# Reading a nanobody interface one mutation at a time

The target is a DUF4286 domain-containing protein from Porphyromonas.

Target sequence: MKGYLYNVTISGDRSCSDDLLYYVEHRLFPAWSEREGWSAAKLLRIPTPVEDGVSVALQFELASPALLEGFELIEDPLVTRVLELYGERVGFFPTLMEIIGR

Starting nanobody, numbered sequentially along the chain: QLQLVESGGGLVQAGGSLRLSCTASGRTITMGWFRQGPGKEREFVARIFVVTGSTYYADSVKGRFTISRDNAKNTLYLQMNSLKSEDTAVYYCAAAPLRRGFFRAYFDSWGKGTRVTVSS

Predicted structure:
């Protein structure tokens, strides 16, 4: 039985890149890595030119999409903190994928 | 295609009050008001983050304007008190839509505007 990959890509412009990366690495990613049923956590940086800012992907394997029930990305306190601090300089791209090969 | 429809603009005497409304056709992350006075560039007035209710105001309107939102009606309000002639402008409702598949907290959806004229 193959599972699912929940991916959240977070992008930030050059003006907040270092702060955003630090926050994601030390607050957001650790907190999400401890969620029940969210496994095989990976924090990945997407190679982009430094002048274009930063893009990171937070990835978690889920046995079922049901593990996302009750989770609203926009309502997560750690996400709303980022939105209030950095506003238009950050974006969030959540994607749920079914793993169909390894 | 988030639609934003403003209303409530008009002519008001200095020192008076006016309330603007903006109804959104879909979910939003943040909503706000901008204005453009005669011969001026568009400027920020106020914004509200939908989930937290946090508000921010331009210094020029703090204490006089109050931004608020009715979640049930998906409607944004701007209560404008102690109006001055320099508040004369076209007022634009703006929003950062909550899109399936991504979101950012910046204003990329705009209403057509409602005119406010403050006479002395």
């Amino acid at each position: 039985m193959k599972g699912y990959l929940y991916n959240v890509t977070i992008s930030g412009d050059r003006s907040c890149s270092d702060d955003l990366l630090y926050y994601v690495e030390h607050r957001l990613f650790p907190a999400w890595s401890e969620r029940e049923g969210w496994s095989a956590a990976k924090l990945l940086r997407i190679p982009t030119p430094v002048e274009d800012g930063v893009s990171v992907a937070l990835q978690f394997e889920l046995a079922s999409p049901a593990l996302l029930e009750g989770f609203e990305l926009i309502e997560d306190p750690l996400v709303t903190r980022v939105l209030e601090l950095y506003g238009e300089r950050v974006g969030f791209f959540p994607t749920l994928m079914e793993i169909i090969g390894r | 295609q988030l639609q934003l429809v403003e209303s409530g603009g008009g002519l008001v005497q200095a020192g008076g009050s006016l309330r603007l409304s903006c109804t959104a056709s879909g979910r939003t992350i943040t909503m706000g008001w901008f204005r453009q006075g005669p011969g001026k560039e568009r400027e920020f007035v106020a914004r509200i983050f939908v989930v937290t209710g946090s508000t921010y105001y331009a210094d020029s309107v703090k204490g006089r304007f109050t931004i608020s939102r009715d979640n049930a009606k998906n409607t944004l309000y701007l209560q404008m008190n102690s109006l001055k002639s320099e508040d004369t402008a076209v007022y634009y409702c703006a929003a950062a839509p909550l899109r399936r598949g991504f979101f950012r907290a910046y204003f990329d959806s705009w209403g057509k505007g409602t005119r406010v004229t403050v006479s002395s």

Every structure and effect on binding here is computed, not measured.

## Step 1: A105V

Is A105V, in the binder's CDR3 loop, predicted to improve on the starting sequence?

Result: No, a step backward.

Binder Ala105 rests against target Gly87 and shares a backbone hydrogen bond with Glu88. With valine, the complex cannot be modelled confidently. A branched side chain may be too bulky so close to this target loop.

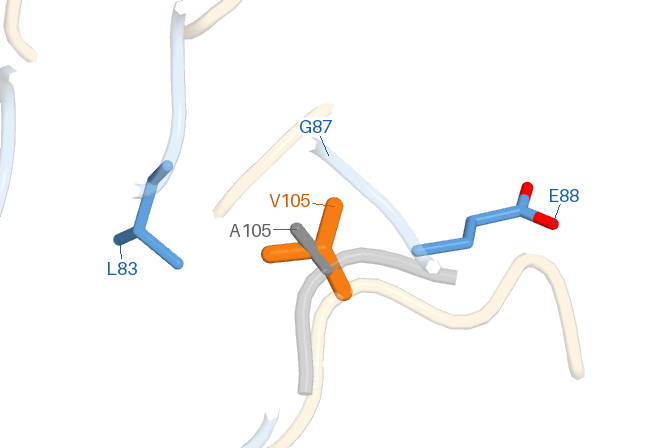
A105V beside target Leu83, Gly87 and Glu88, with the old side chain gray, the new one orange and target residues blue. Only one of the repeated predictions is pictured each time, with dashes for its possible hydrogen bonds; the description keeps to bonds found in a majority of the models.

## Step 2: F102Y

Does F102Y, also in CDR3, enhance predicted binding?

Result: No, it is essentially unaltered.

Either ring lies against Phe93 on a target strand, and the added hydroxyl finds no partner. Phenylalanine stays.

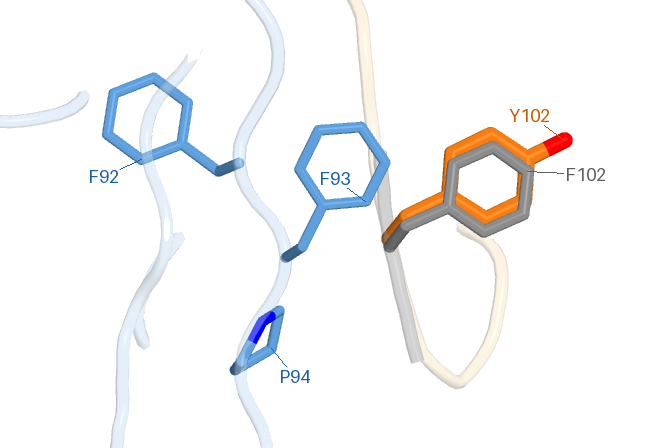
F102Y with target Phe92, Phe93 and Pro94.

## Step 3: F49V

Is F49V, in the binder's CDR2, expected to bind better, worse or the same?

Result: Worse.

Binder Phe49 leans on Leu83 and Glu84 of a target helix. The valine variant has no reliable placement, perhaps because its short side chain cannot reach that surface.

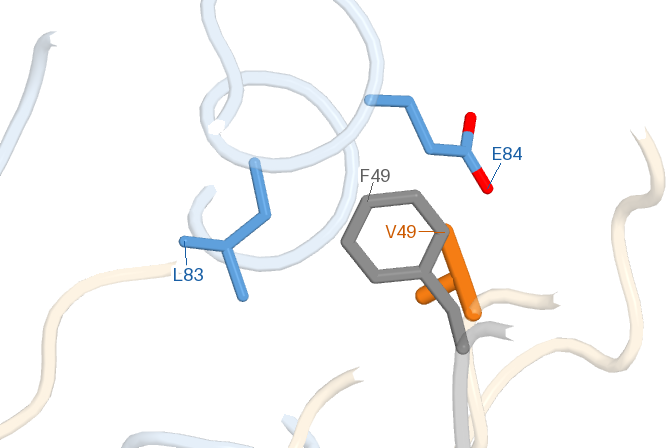
F49V with target Leu83 and Glu84.

## Step 4: T52E

How does the CDR2 mutation T52E fare in the prediction?

Result: It fares worse.

Binder Thr52 touches target Thr80 and Glu84, hydrogen bonding to the latter. Glutamate leaves the binding mode uncertain, plausibly because it replaces a hydrogen bond donor with a negative charge facing another.

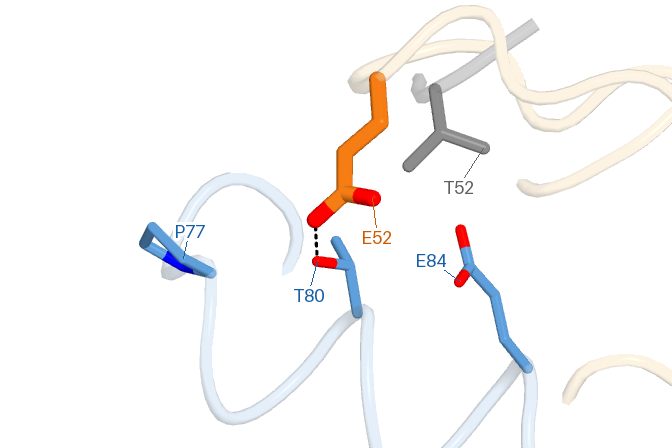
T52E with target Pro77, Thr80 and Glu84.

## Step 5: F103S

Is F103S, in CDR3, predicted to be affinity-enhancing, affinity-reducing or affinity-neutral?

Result: Affinity-reducing.

Binder Phe103 sits among target Leu73, Ile74, Val79, Leu83 and Phe92, and its backbone hydrogen bonds to that of Phe92. Serine yields no trustworthy complex. It is probably too small and polar for this hydrophobic pocket.

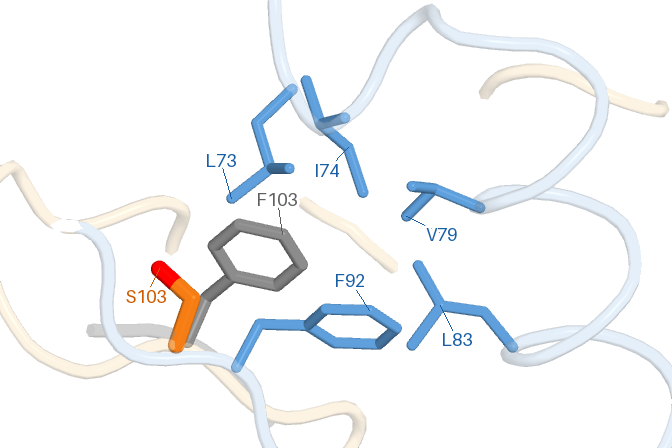
F103S with target Leu73, Ile74, Val79, Leu83 and Phe92.

## Step 6: F103L

Is F103L, at the same position, a predicted improvement on the parent sequence?

Result: Yes, a large improvement.

Leucine keeps the backbone bond and touches the same target residues except Val79, while binder Phe102 gains contact with target Pro94. The contacts alone do not explain so large a gain, though leucine may fit more comfortably than a rigid ring. F103L is carried forward.

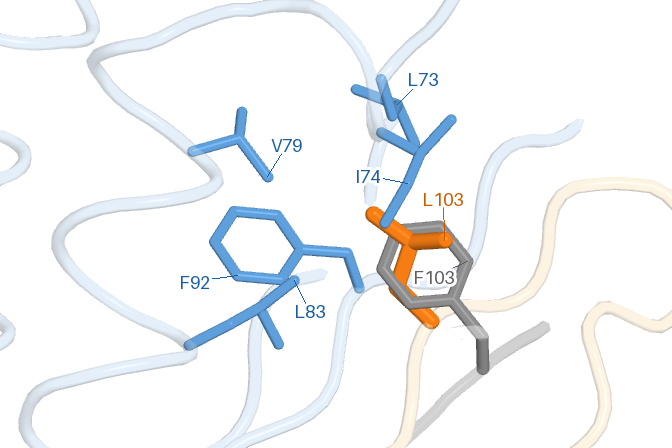
F103L with target Leu73, Ile74, Val79, Leu83 and Phe92.

## Step 7: R104G

Is modelled binding enhanced by R104G, next along CDR3?

Result: No, it is diminished.

Binder Arg104 lies against target Phe93, whereas glycine only grazes Leu83 and Val90. Binder Phe102 also trades target Pro94 for Gly91. Removing the side chain may cost packing and make the loop too flexible.

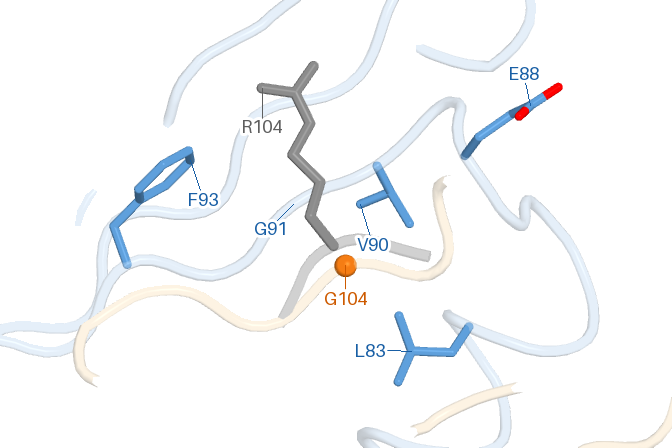
R104G with target Leu83, Val90, Gly91 and Phe93.

## Step 8: A105H

Is A105H predicted to bind better than, worse than or the same as the parent sequence?

Result: Worse.

Histidine keeps alanine's contact with target Gly87 and adds Glu88, and binder Val51 gains target Thr80. However, binder Tyr106 loses Glu88. Taken with valine, this suggests that larger residues here crowd their surroundings.

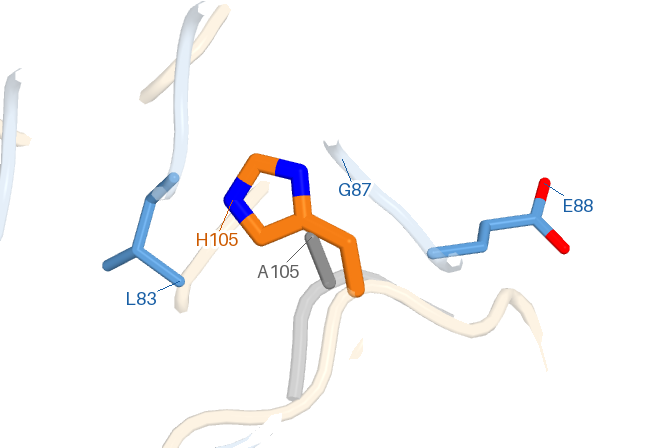
A105H with target Leu83, Gly87 and Glu88.

## Step 9: Y106R

How is the CDR3 mutation Y106R expected to fare?

Result: It fares better.

Arginine rests against target Glu88 as tyrosine does, and binder Tyr56 gains a hydrogen bond to target Glu84. A positive charge may suit this acidic surface, although no salt bridge appears at this position. Y106R joins the parent sequence.

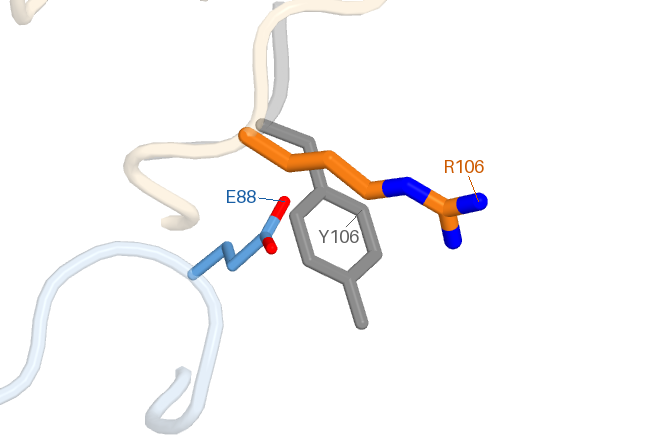
Y106R with target Glu88.

## Step 10: F49L

Does F49L enhance, reduce or preserve predicted affinity?

Result: It reduces it.

Leucine still meets target Leu83 and Glu84, but its neighbours suffer. Binder Ser54 and Tyr56 lose their hydrogen bonds to Glu84, with Ser54 merely touching it instead, and binder Val51 loses target Glu75. The full ring may help position CDR2.

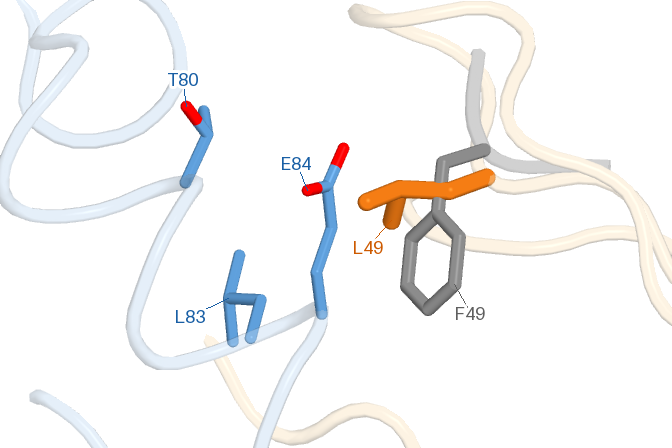
F49L with target Thr80, Leu83 and Glu84.

## Step 11: R104S

Should we expect R104S to improve on the parent sequence?

Result: No, the two are roughly equal.

Here binder Arg104 only brushes target Val90, Gly91 and Phe93, and serine is similarly distant from Leu83 and Val90. Binder Thr52 and Leu103 lose packing against target Glu84 and Leu83, respectively, without evident cost. Arginine stays, though it seems to contribute little in this setting.

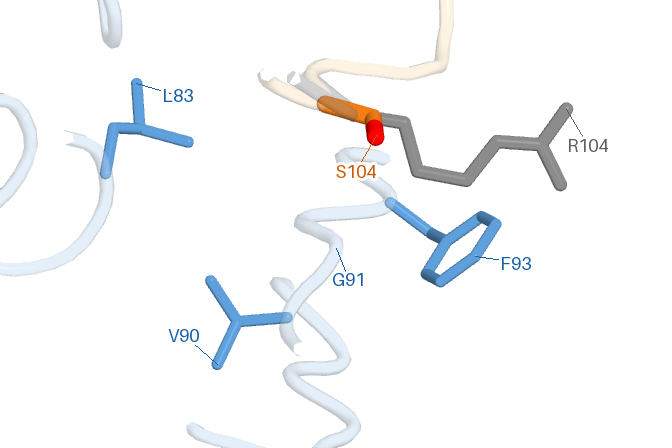
R104S with target Leu83, Val90, Gly91 and Phe93.

## Step 12: S54R

Does S54R, in CDR2, strengthen computed binding?

Result: No, it is essentially unchanged.

Arginine replaces serine's hydrogen bond to target Glu84 with simple packing, and binder Tyr56 loses its bond to the same residue. The opposite charges form no salt bridge, and serine stays.

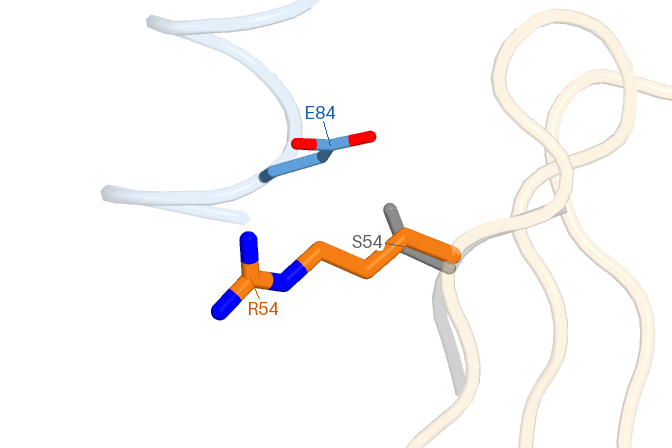
S54R with target Glu84.

## Step 13: F102E

Is predicted binding better, worse or the same with F102E?

Result: Better.

Glutamate keeps contact with target Phe93 but gives up Pro94, and binder Leu103 stops packing against target Phe92. Meanwhile, binder Arg104 settles against target Glu88, Val90 and Gly91, so the benefit may come indirectly from a rearranged loop. F102E is carried forward.

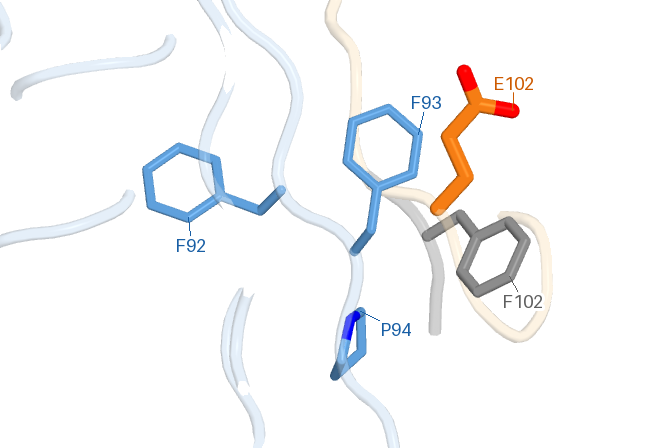
F102E with target Phe92, Phe93 and Pro94.

## Step 14: L103Q

How does L103Q compare with the parent sequence in the prediction?

Result: It fares worse.

Binder Leu103 touches target Leu73, Ile74 and Leu83. Glutamine retains only Ile74 and the backbone bond to Phe92. Binder Leu98 picks up target Ile74, but binder Ala105 loses its backbone bond to target Glu88. As with serine, polarity appears unsuited to this pocket.

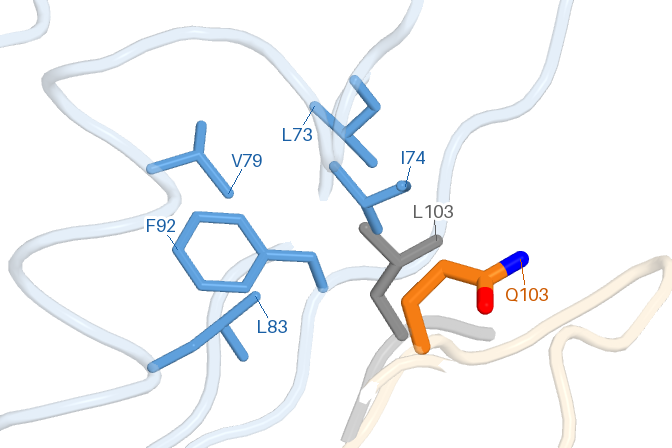
L103Q with target Leu73, Ile74, Val79, Leu83 and Phe92.

## Step 15: R104M

Is R104M computed to be affinity-enhancing, affinity-reducing or affinity-neutral?

Result: Affinity-reducing.

Besides packing, binder Arg104 now hydrogen bonds to target Ser11 and the backbone of Glu88. Methionine cannot donate such bonds and lies against target Phe93 instead. Binder Ala105 also loses its backbone bond. Length alone seems insufficient.

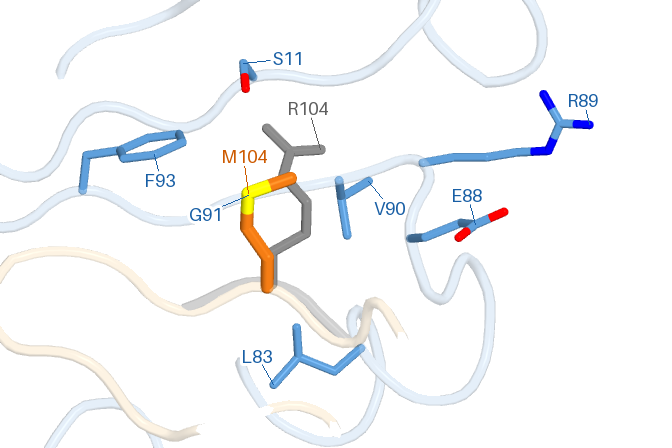
R104M with target Ser11, Glu88, Val90, Gly91 and Phe93.

## Step 16: S54T

Is S54T predicted to improve on the parent sequence?

Result: No, it is about equal.

Threonine keeps the hydrogen bond to target Glu84 and adds packing there, while binder Tyr56 loses its bond to that residue. These changes may offset each other or simply matter little. Serine stays.

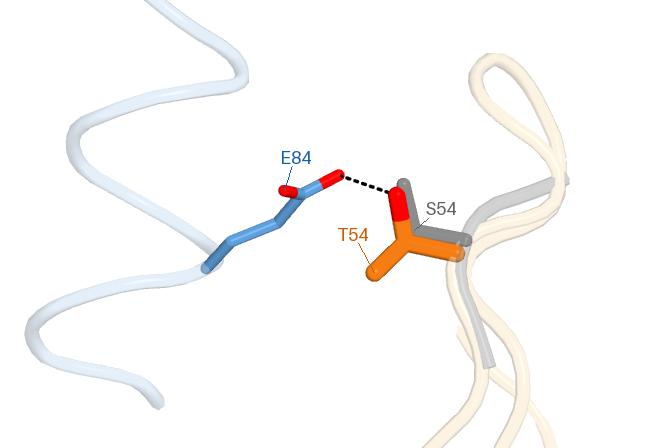
S54T with target Glu84.

## Step 17: R104N

Does R104N enhance modelled binding?

Result: No, it diminishes it.

Asparagine hydrogen bonds to the target backbone at Glu88 and Val90 and still leans on Glu88, but lacks arginine's reach to Ser11 and its packing against Val90 and Gly91. Binder Leu98 gains target Ile74, while binder Ala105 again loses its backbone bond. This parent sequence seems to favor length and hydrogen bonding together.

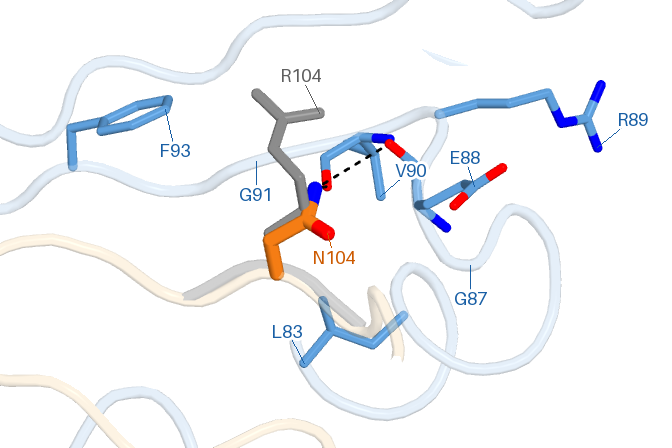
R104N with target Glu88, Val90, Gly91 and Phe93.

## Step 18: F49K

Is F49K expected to bind better, worse or the same?

Result: Far worse.

With lysine replacing the ring that covers target Leu83 and Glu84, no dependable arrangement emerges. Any attraction to Glu84 probably cannot repay the loss of a broad hydrophobic face.

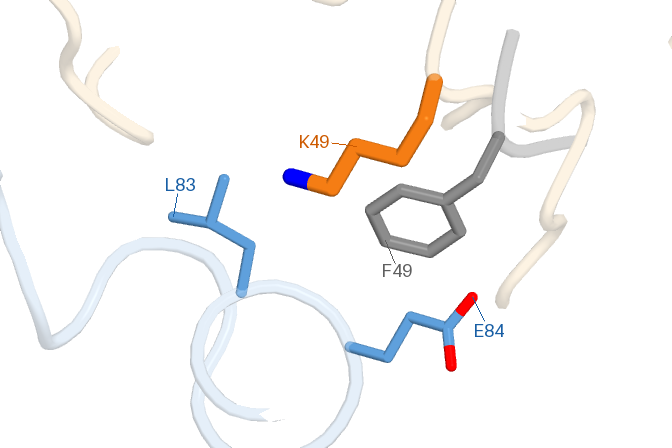
F49K with target Leu83 and Glu84.

## Step 19: S54D

How is S54D predicted to fare against the parent sequence?

Result: About equally.

Aspartate gives up serine's hydrogen bond and touches target Glu84, bringing like charges close, while binder Thr52 loses target Thr80. The contacts do not explain why this is tolerated. Serine stays.

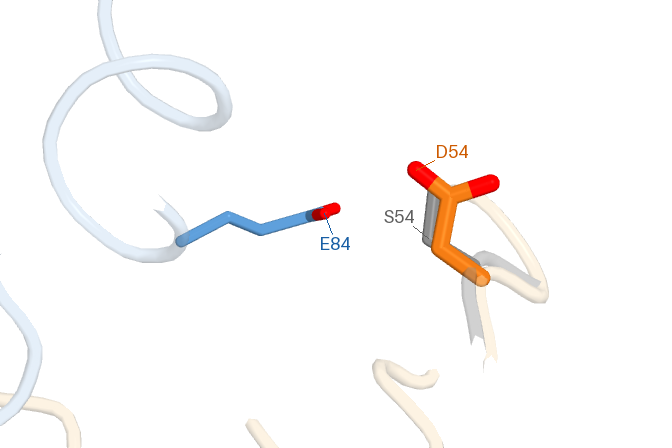
S54D with target Glu84.

## What this target wants from a binder

The best design carries F102E/F103L/Y106R. It has a confidently modelled interface and is predicted to bind far better than the start.

Final sequence: QLQLVESGGGLVQAGGSLRLSCTASGRTITMGWFRQGPGKEREFVARIFVVTGSTYYADSVKGRFTISRDNAKNTLYLQMNSLKSEDTAVYYCAAAPLRRGELRARFDSWGKGTRVTVSS

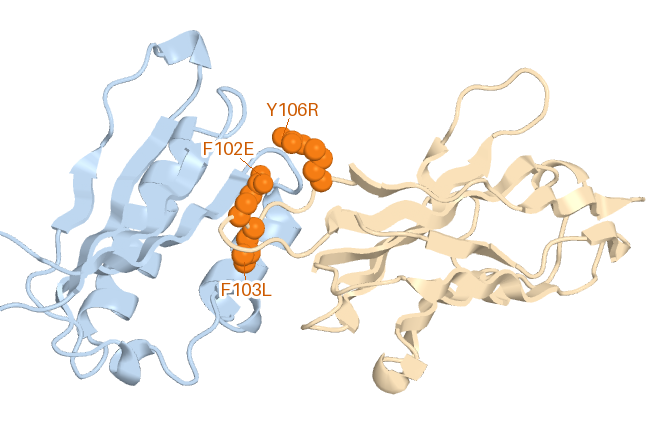
The final complex, with the target pale blue, the binder pale orange and the side chains of F102E/F103L/Y106R as orange spheres.

The predictions favor two hydrophobic anchors on the binder. Position 103 does best as leucine, nestled against target Leu73, Ile74 and Leu83 with a backbone bond to Phe92. Phenylalanine does much less well there, and polar residues are disfavored. Position 49 favors phenylalanine against target Leu83 and Glu84, over valine, leucine or lysine.

Around the target's Glu88 loop and the adjoining strand, the predictions favor a small alanine at binder position 105, arginine at 106 and glutamate over an aromatic ring at 102. With Glu102 present, binder Arg104 supplies both reach and hydrogen bonds.

Binder Thr52, Ser54 and Tyr56 all hydrogen bond to target Glu84, but position 52 favors threonine over glutamate, whereas 54 tolerates either charge. Binder Arg27 forms a salt bridge with target Glu72, and binder Ile29 and Val51 touch target Ile74, though no mutation tests their importance.

On these predictions, avoid polarity at binder position 103, loss of the ring at 49, bulk at 105, glutamate at 52, and glycine, methionine or asparagine at 104.